# Changes to an antibody against a metal ABC transporter ATPase

## The target and its binding site

The target is a metal ABC transporter ATPase from Tumebacillus, and the chain studied here may be only one domain of it. Proteins of this family use the energy of ATP to drive transport across membranes.

Target sequence: MFPFLIGRRVYSMMKKYQIEILNHQPGRIELYSPMWKDSDEMSELLTQFDKEPGLHNIAFAKREGTLQISFDEALTKDYARLEQWMQRLEQFGRNR

The binder is an antibody Fv, written as a heavy chain (HC) and a light chain (LC), with each chain numbered sequentially from its first residue.

Starting sequence: VH: EVQLVESGGGLVQPGGSLRLSCAASGFTFGLQGNVWVRQAPGKGLEWVAFIFLIIYFEYYADTMKGRFTISRDNSKNTLYLQMNSLRAEDTAVYYCTRAAFPTGAFDVWGQGTLVTVSS VL: DIQMTQSPSSLSASVGDRVTITCSASSSGDDDYWYQQKPGKSPKPWIYRDSTLASGVPSRFSGSGSGTDFTLTISSLQPEDFATYYCQHLDTTDSTFGQGTKVEIK

Predicted complex (target, then binder):
Amino acid sequence: MFPFLIGRRVYSMMKKYQIEILNHQPGRIELYSPMWKDSDEMSELLTQFDKEPGLHNIAFAKREGTLQISFDEALTKDYARLEQWMQRLEQFGRNR
Amino acid sequence: EVQLVESGGGLVQPGGSLRLSCAASGFTFGLQGNVWVRQAPGKGLEWVAFIFLIIYFEYYADTMKGRFTISRDNSKNTLYLQMNSLRAEDTAVYYCTRAAFPTGAFDVWGQGTLVTVSS
Amino acid sequence: DIQMTQSPSSLSASVGDRVTITCSASSSGDDDYWYQQKPGKSPKPWIYRDSTLASGVPSRFSGSGSGTDFTLTISSLQPEDFATYYCQHLDTTDSTFGQGTKVEIK
């Protein structure tokens, strides 16, 4: 499903929600959005990922609107799971 | 100006290994994908490996059969293609290209680096 | 697993001719692109998925079609248009280039 169209789906999500990349490196990414400040909806979304294998840490600074995610690099090769995550994020955005 | 410059090509014996480099300038890795594409002499284009850097997504053409690995050094703004167990049919010019979003087109190409696999 | 058939593999034409190059994919895809390559040079983007021309591409070029069949048309061939043209088809799982069409001077 995934390879050459993932960038378009990510681009669309980031533009819709004004998401900026603050930092990224292997196994770690830090994001910001002004739309995430004080967002209960964002906190609710993140609970859907609490038990995902390979996600080590999800740190959401609600007041600042920043999100830090640490993860197993092997997840970049689990295409079926990455597709499920993209679908959950896209569905969550449409329902809001 | 956006540029991609490949290096590391050369002559290598069958079964050997070679590491290609792709140095980028004029843009920040993030929302762009990067693709290694090869072209055998007198033949068409064949994609080899893809990386979408924001999520470190890596994907390989089936024809590489686990022999090739793409990697990145963000501190040097450089991508690498490690090629192992090389065969005569891997002889080609190897291009590094950028998959620019939202279009998804391969919009920036390097000049290519020649890999020759021969006894 | 996409099979691409690009037609013709080569053609000879005179300056001023109308030229049409076609690609057919074995399955419906999401996007179609075209690239121009001249001998000894790397490919250049030429036509994007919405038939939008890449920067610097003359208006005599046009793209059409979607799904499994798409075309590149040159309304009046010019000397600088002699090159090899490649189609590219993207679907949800793969990207495949056509084998190329070499446009030569008649």

The structures and the outcomes below are all computed by a structure prediction model, and no experiment has confirmed any of them.

The site is built largely around the target's N-terminal segment. F2, P3, F4, L5 and I6 offer a greasy surface, followed by G7, the positively charged R8, then V10, Y11 and M14. Beside this lie a strand with I21 and H24, and a second region running from L75 to L82.

In the starting model, CDR-H2 covers much of this surface. HC F50 sits on target P3 and F4, HC I54 on I21 and I29, and HC F57 on P3, I6, Y79 and L82. HC F101 in CDR-H3 lies against G7, R8 and Y11, while LC D31 in CDR-L1 forms a salt bridge with R8. Each candidate below is compared with the running best, which at first is this starting design.

## HC Y56H/LC D31Y

Once HC Y56H/LC D31Y is introduced, the antibody is predicted to become a weaker binder, so the starting design remains the running best. In CDR-H2, HC Y56 hydrogen-bonds to target H24 and the backbone of Q25, and lies against H24, Q25 and P26. In CDR-L1, LC D31 pairs with R8. Neither replacement is placed with confidence. Losing the negative charge opposite R8 may contribute, but the pair does not separate the two effects.

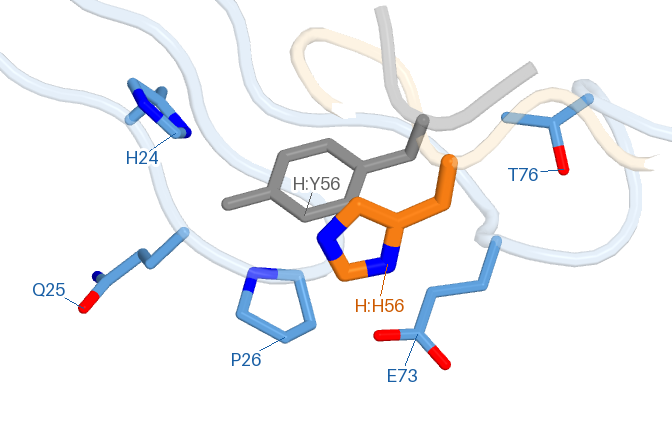
Close-up of HC Y56H, with target residues H24, Q25, P26, E73 and T76 drawn; the old side chain is gray, the new one orange and the target blue. These views use one predicted model apiece and draw its polar contacts as dashes; the discussion ignores those that don't recur across predictions.

## HC Y59F/LC T92R

On the matter of HC Y59F/LC T92R, predicted binding improves greatly, and both changes are carried forward in a new running best. HC Y59, in CDR-H2, touches target P3 and Y79; the phenylalanine keeps both and also reaches M1 and I6. In CDR-L3, LC T92 gives up a backbone hydrogen bond with F2, and the new arginine makes only slight contact with F2 and L5. Removing a hydroxyl among mostly nonpolar neighbors probably suits position 59, although the arginine's share is unknown.

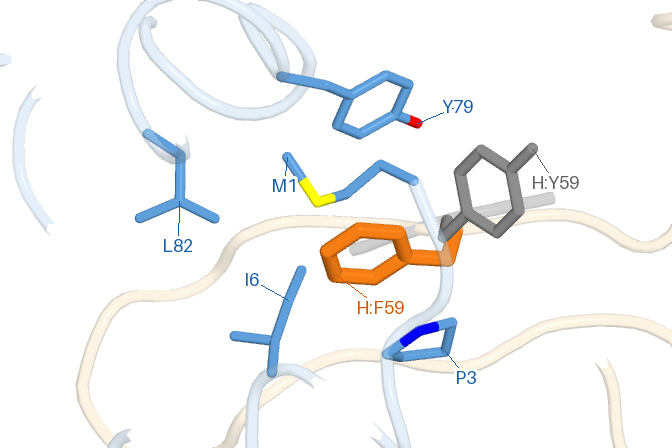
Close-up of HC Y59F, with target residues M1, P3, I6, Y79 and L82 drawn.

## HC F50H

The effect of HC F50H on predicted binding is strongly negative, and the running best stands. HC F50 belongs to CDR-H2 and rests on target P3 and F4. The histidine has no reliable position in the model. A more polar ring is probably a poor substitute for phenylalanine against these two nonpolar residues.

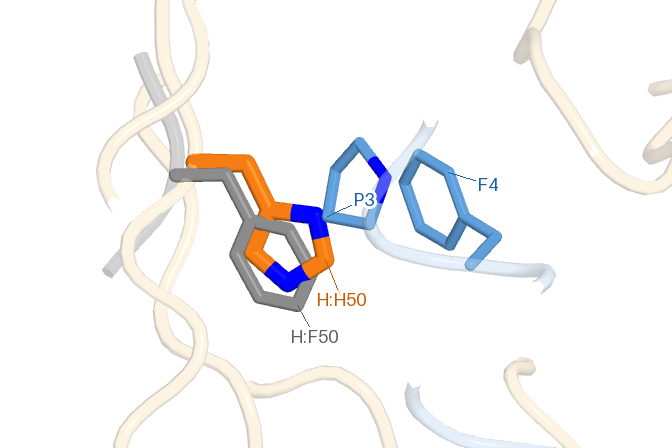
Close-up of HC F50H, laid onto the earlier design's pose, with target residues P3 and F4 drawn.

## HC F57T/LC S95T

Once HC F57T/LC S95T is introduced, the antibody is predicted to become a much weaker binder, and neither change is kept. HC F57, in CDR-H2, spans target L75, T76, Y79 and L82, whereas the threonine touches only T76. In CDR-L3, LC S95 meets F2 and F4, and its replacement retains F2 alone. The loss of a large aromatic side chain at HC 57 is a likely contributor, but the light-chain change may also matter.

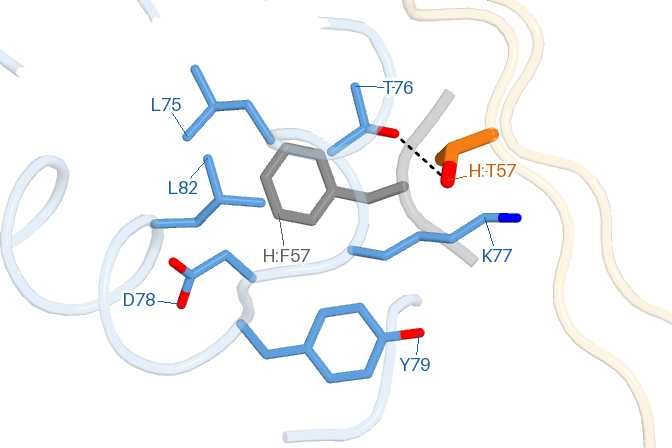
Close-up of HC F57T, with target residues L75, T76, K77, D78, Y79 and L82 drawn.

## HC G104N

On the matter of HC G104N, predicted binding suffers, and the running best is unchanged. HC G104 lies in CDR-H3 and only grazes target F4. The asparagine gains contact with F4 and R8, so its own contacts do not explain the decline. Elsewhere, HC F52 loses its contacts with P3 and I6, which hints that the new side chain is accommodated at the expense of its neighbors.

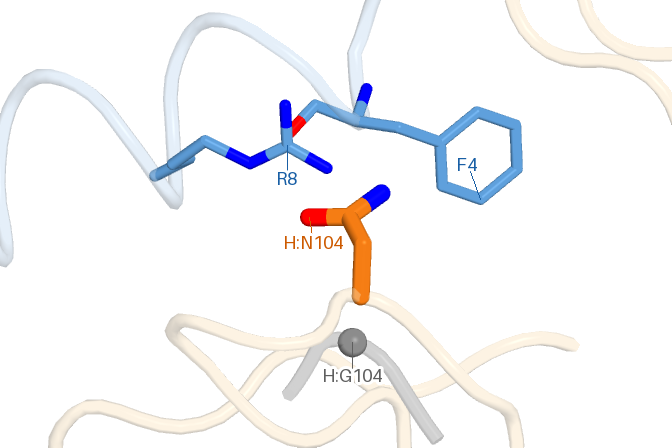
Close-up of HC G104N, with target residues F4 and R8 drawn.

## HC F50N

The effect of HC F50N on predicted binding is strongly negative, so HC F50 stays. This is the CDR-H2 position that meets target P3 and F4, now given a smaller, polar amide. As with histidine, the model finds no dependable placement for it. Asparagine has neither the aromatic ring nor the nonpolar character that this surface appears to favor.

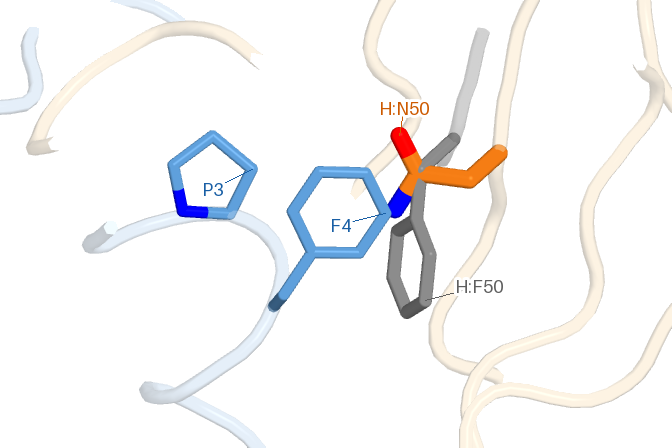
Close-up of HC F50N, with target residues P3 and F4 drawn.

## HC I54V/HC F59V

Once HC I54V/HC F59V is introduced, the antibody is predicted to become a much weaker binder, and the running best is retained. Both positions are in CDR-H2. HC I54 touches target I21 and H24, and valine keeps only I21. HC F59 covers M1, P3, I6 and Y79, and valine keeps only P3. Both replacements are nonpolar, so lost size is the likelier problem, though the two losses cannot be weighed separately.

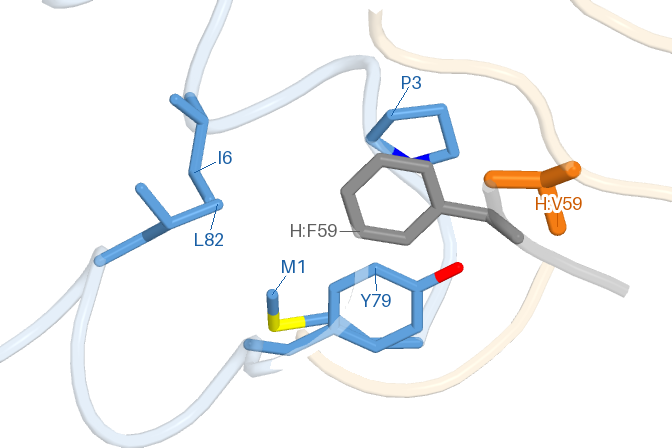
Close-up of HC F59V, with target residues M1, P3, I6, Y79 and L82 drawn.

## HC F52S/HC F101D

On the matter of HC F52S/HC F101D, predicted binding suffers greatly, and neither change is adopted. HC F52, in CDR-H2, contacts target P3, I6 and G7. HC F101, in CDR-H3, contacts F4, G7, R8 and Y11. Neither new side chain settles into a trustworthy position. The aspartate could in principle attract R8, but together the changes replace two large aromatic residues with small polar or charged ones, which probably costs more.

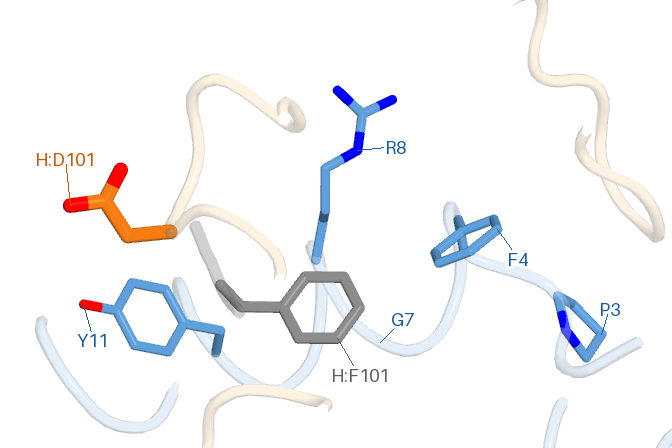
Close-up of HC F101D, with target residues P3, F4, G7, R8 and Y11 drawn.

## HC F101M/LC T93V

The effect of HC F101M/LC T93V on predicted binding is strongly negative, and the running best holds. In CDR-H3, methionine touches the same four target residues as HC F101: F4, G7, R8 and Y11. In CDR-L3, LC V93 even gains contact with M1 and a backbone hydrogen bond with F2. The listed contacts therefore do not account for the size of the loss. Methionine does lack an aromatic ring, which may matter at HC 101.

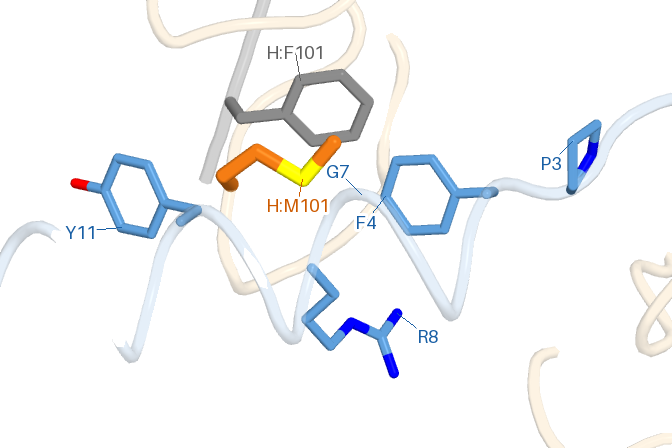
Close-up of HC F101M, with target residues P3, F4, G7, R8 and Y11 drawn.

## HC F106V/LC D91T

Once HC F106V/LC D91T is introduced, the antibody is predicted to become a weaker binder, and the running best does not change. HC F106, in CDR-H3, lies against target F4, which the shorter valine scarcely reaches. LC D91, in CDR-L3, is marginal both before and after. The reduced cover over F4 is a reasonable explanation, but the light-chain change is not tested alone.

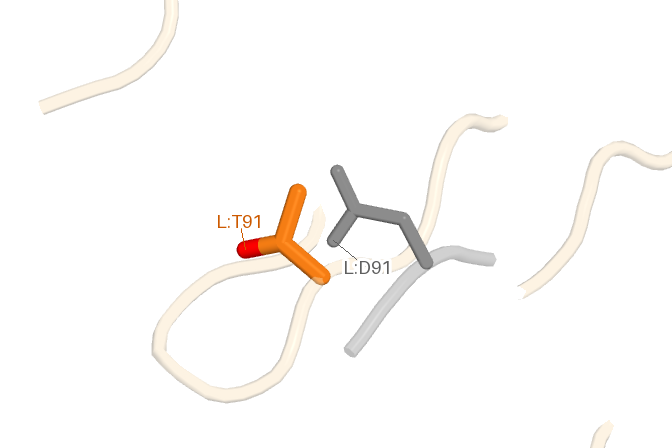
Close-up of LC D91T, where no target residue is close enough to be drawn.

## HC P102E/LC D30G

On the matter of HC P102E/LC D30G, predicted binding suffers, and both original residues remain. HC P102, in CDR-H3, touches target Y11 and forms a hydrogen bond to R8 through its backbone. The glutamate keeps these and adds a hydrogen bond to Y11 and a salt bridge with K15. In CDR-L1, LC D30 gives up only a faint contact with R8. The gains and losses at these two positions do not explain the result; extra polar contacts evidently do not guarantee a better prediction.

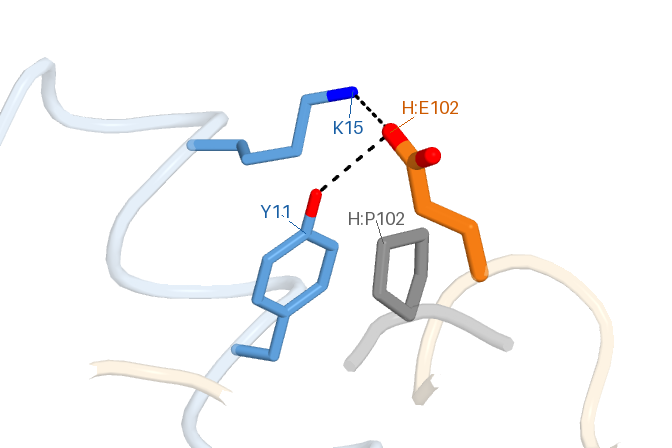
Close-up of HC P102E, with target residues Y11 and K15 drawn.

## HC F50Y/HC I55V

The effect of HC F50Y/HC I55V on predicted binding is strongly negative, and the running best persists. Both positions lie in CDR-H2. The tyrosine at HC 50 still meets target P3 but loses F4, while HC 55 makes only marginal contacts before and after. Tyrosine keeps the aromatic ring, so the added polar hydroxyl may be what fits poorly near F4, although HC I55V could contribute.

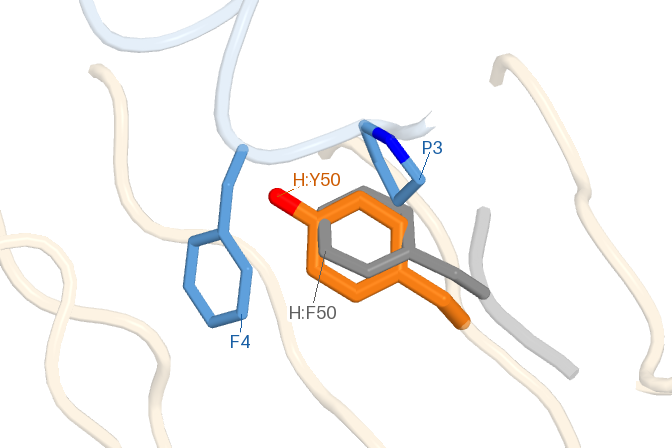
Close-up of HC F50Y, with target residues P3 and F4 drawn.

## HC G33F

Once HC G33F is introduced, the antibody is predicted to become a tighter binder, and the change joins HC Y59F and LC T92R in a new running best. HC G33, in CDR-H1, has no lasting contact with the target. The phenylalanine lies against I6 and G7, and HC W47 also gains contact with F4. Since this is a single change, the gain can be assigned to it, and a likely reason is the added nonpolar surface beside I6.

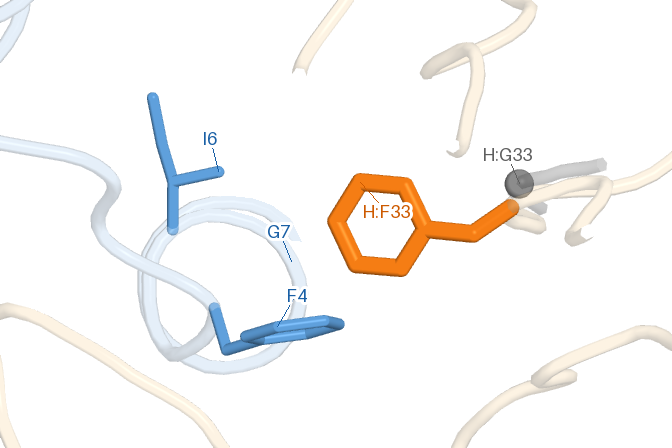
Close-up of HC G33F, with target residues F4, I6 and G7 drawn.

## HC I54L/HC P102E

On the matter of HC I54L/HC P102E, predicted binding suffers greatly, and neither change is carried forward. HC I54, in CDR-H2, touches target I21, and HC P102, in CDR-H3, touches Y11. Neither replacement has a well-defined position, so the model offers little to interpret. Glutamate brings a charge where proline had none, which may be unhelpful, but this pair alone cannot show which change does the damage.

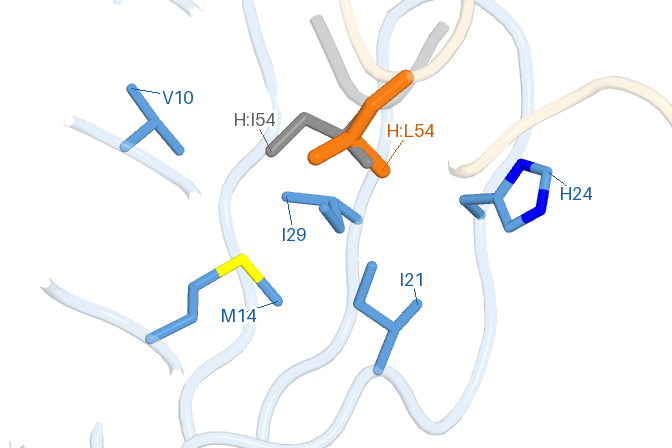
Close-up of HC I54L in the candidate that also carries HC P102E, with target residues V10, M14, I21, H24 and I29 drawn.

## HC I54L

The effect of HC I54L on predicted binding is negative, and isoleucine stays in the running best. Tested alone in CDR-H2, leucine keeps contact with target I21 and adds I29, so its own contacts do not explain the loss. Around it, HC F33 gives up I6 and HC F57 gives up Y79. The decline is smaller than when HC P102E is also present, which suggests that the glutamate adds to the cost.

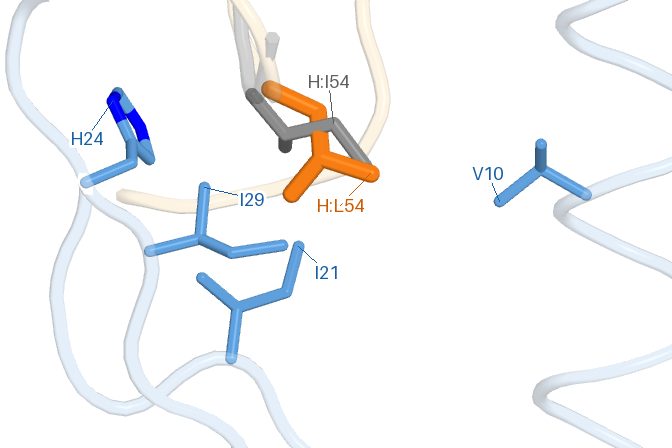
Close-up of HC I54L as a single change, with target residues V10, I21, H24 and I29 drawn.

## HC Y56F/HC F101A

Once HC Y56F/HC F101A is introduced, the antibody is predicted to become a much weaker binder, and the running best is left as it was. In CDR-H2, phenylalanine preserves the contacts of HC Y56 with target H24, Q25 and P26 but loses the hydrogen bond to H24. In CDR-H3, alanine barely approaches F4, G7 and R8, where HC F101 had lain firmly against G7, R8 and Y11. The lost aromatic bulk at HC 101 is a probable factor, with the missing hydrogen bond a possible second.

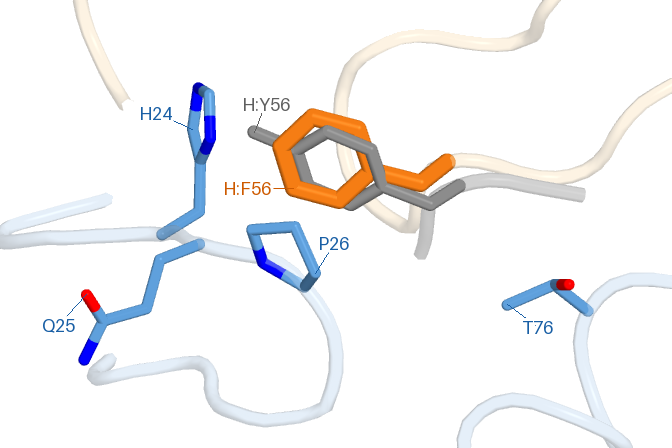
Close-up of HC Y56F, with target residues H24, Q25, P26 and T76 drawn.

## The final design

The overall best is the design carrying HC G33F, HC Y59F and LC T92R. It is predicted to bind far better than the starting antibody, and its modelled interface is held with moderate confidence.

Final sequence: VH: EVQLVESGGGLVQPGGSLRLSCAASGFTFGLQFNVWVRQAPGKGLEWVAFIFLIIYFEFYADTMKGRFTISRDNSKNTLYLQMNSLRAEDTAVYYCTRAAFPTGAFDVWGQGTLVTVSS VL: DIQMTQSPSSLSASVGDRVTITCSASSSGDDDYWYQQKPGKSPKPWIYRDSTLASGVPSRFSGSGSGTDFTLTISSLQPEDFATYYCQHLDRTDSTFGQGTKVEIK

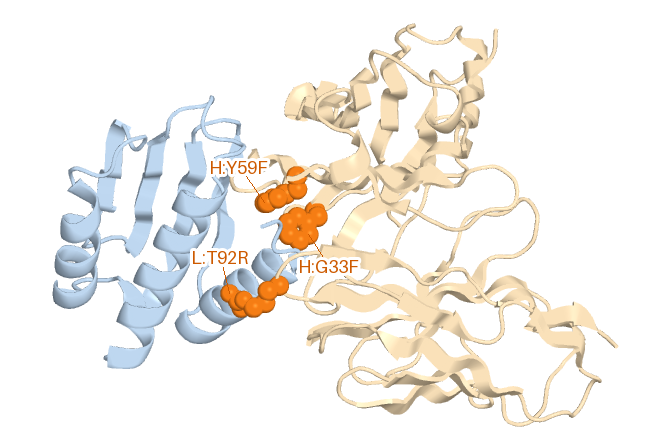
The whole final complex, with the target in pale blue, the binder in pale orange and the side chains that differ from the start as orange spheres.

## What this target wants from a binder

The predictions favor a broad, aromatic and nonpolar surface against the target's N-terminal segment. HC 50 gives the clearest lesson: phenylalanine is favored over P3 and F4, and histidine, asparagine and tyrosine all fare much worse, the last alongside another change. HC 33 also favors phenylalanine over glycine, in a change tested alone.

At HC 101, phenylalanine is favored near G7, R8 and Y11. Aspartate, methionine and alanine all accompany large predicted losses, but always with a second change. Large aromatic residues also appear useful at HC 52, 57 and 106, with the same reservation. At HC 59, phenylalanine appears in a much improved pair and valine in a much weaker one, so the preference is plausible but not isolated. HC 54 favors isoleucine: leucine alone is worse, and valine fares badly in a pair.

Polar groups seem to belong at the edges, in specific roles. Tyrosine at HC 56 can hydrogen-bond to H24, and aspartate at LC 31 can offset the charge of R8; both are sensible to keep, though neither is tested alone. The value of arginine at LC 92 remains open.

What the predictions advise against is polarity at HC 50, loss of aromatic bulk at HC 101 and asparagine at HC 104. Glutamate at HC 102 is also doubtful, despite its modelled salt bridge with K15. New contacts alone are not a reliable guide here, since several candidates gain them and are still predicted to bind less well.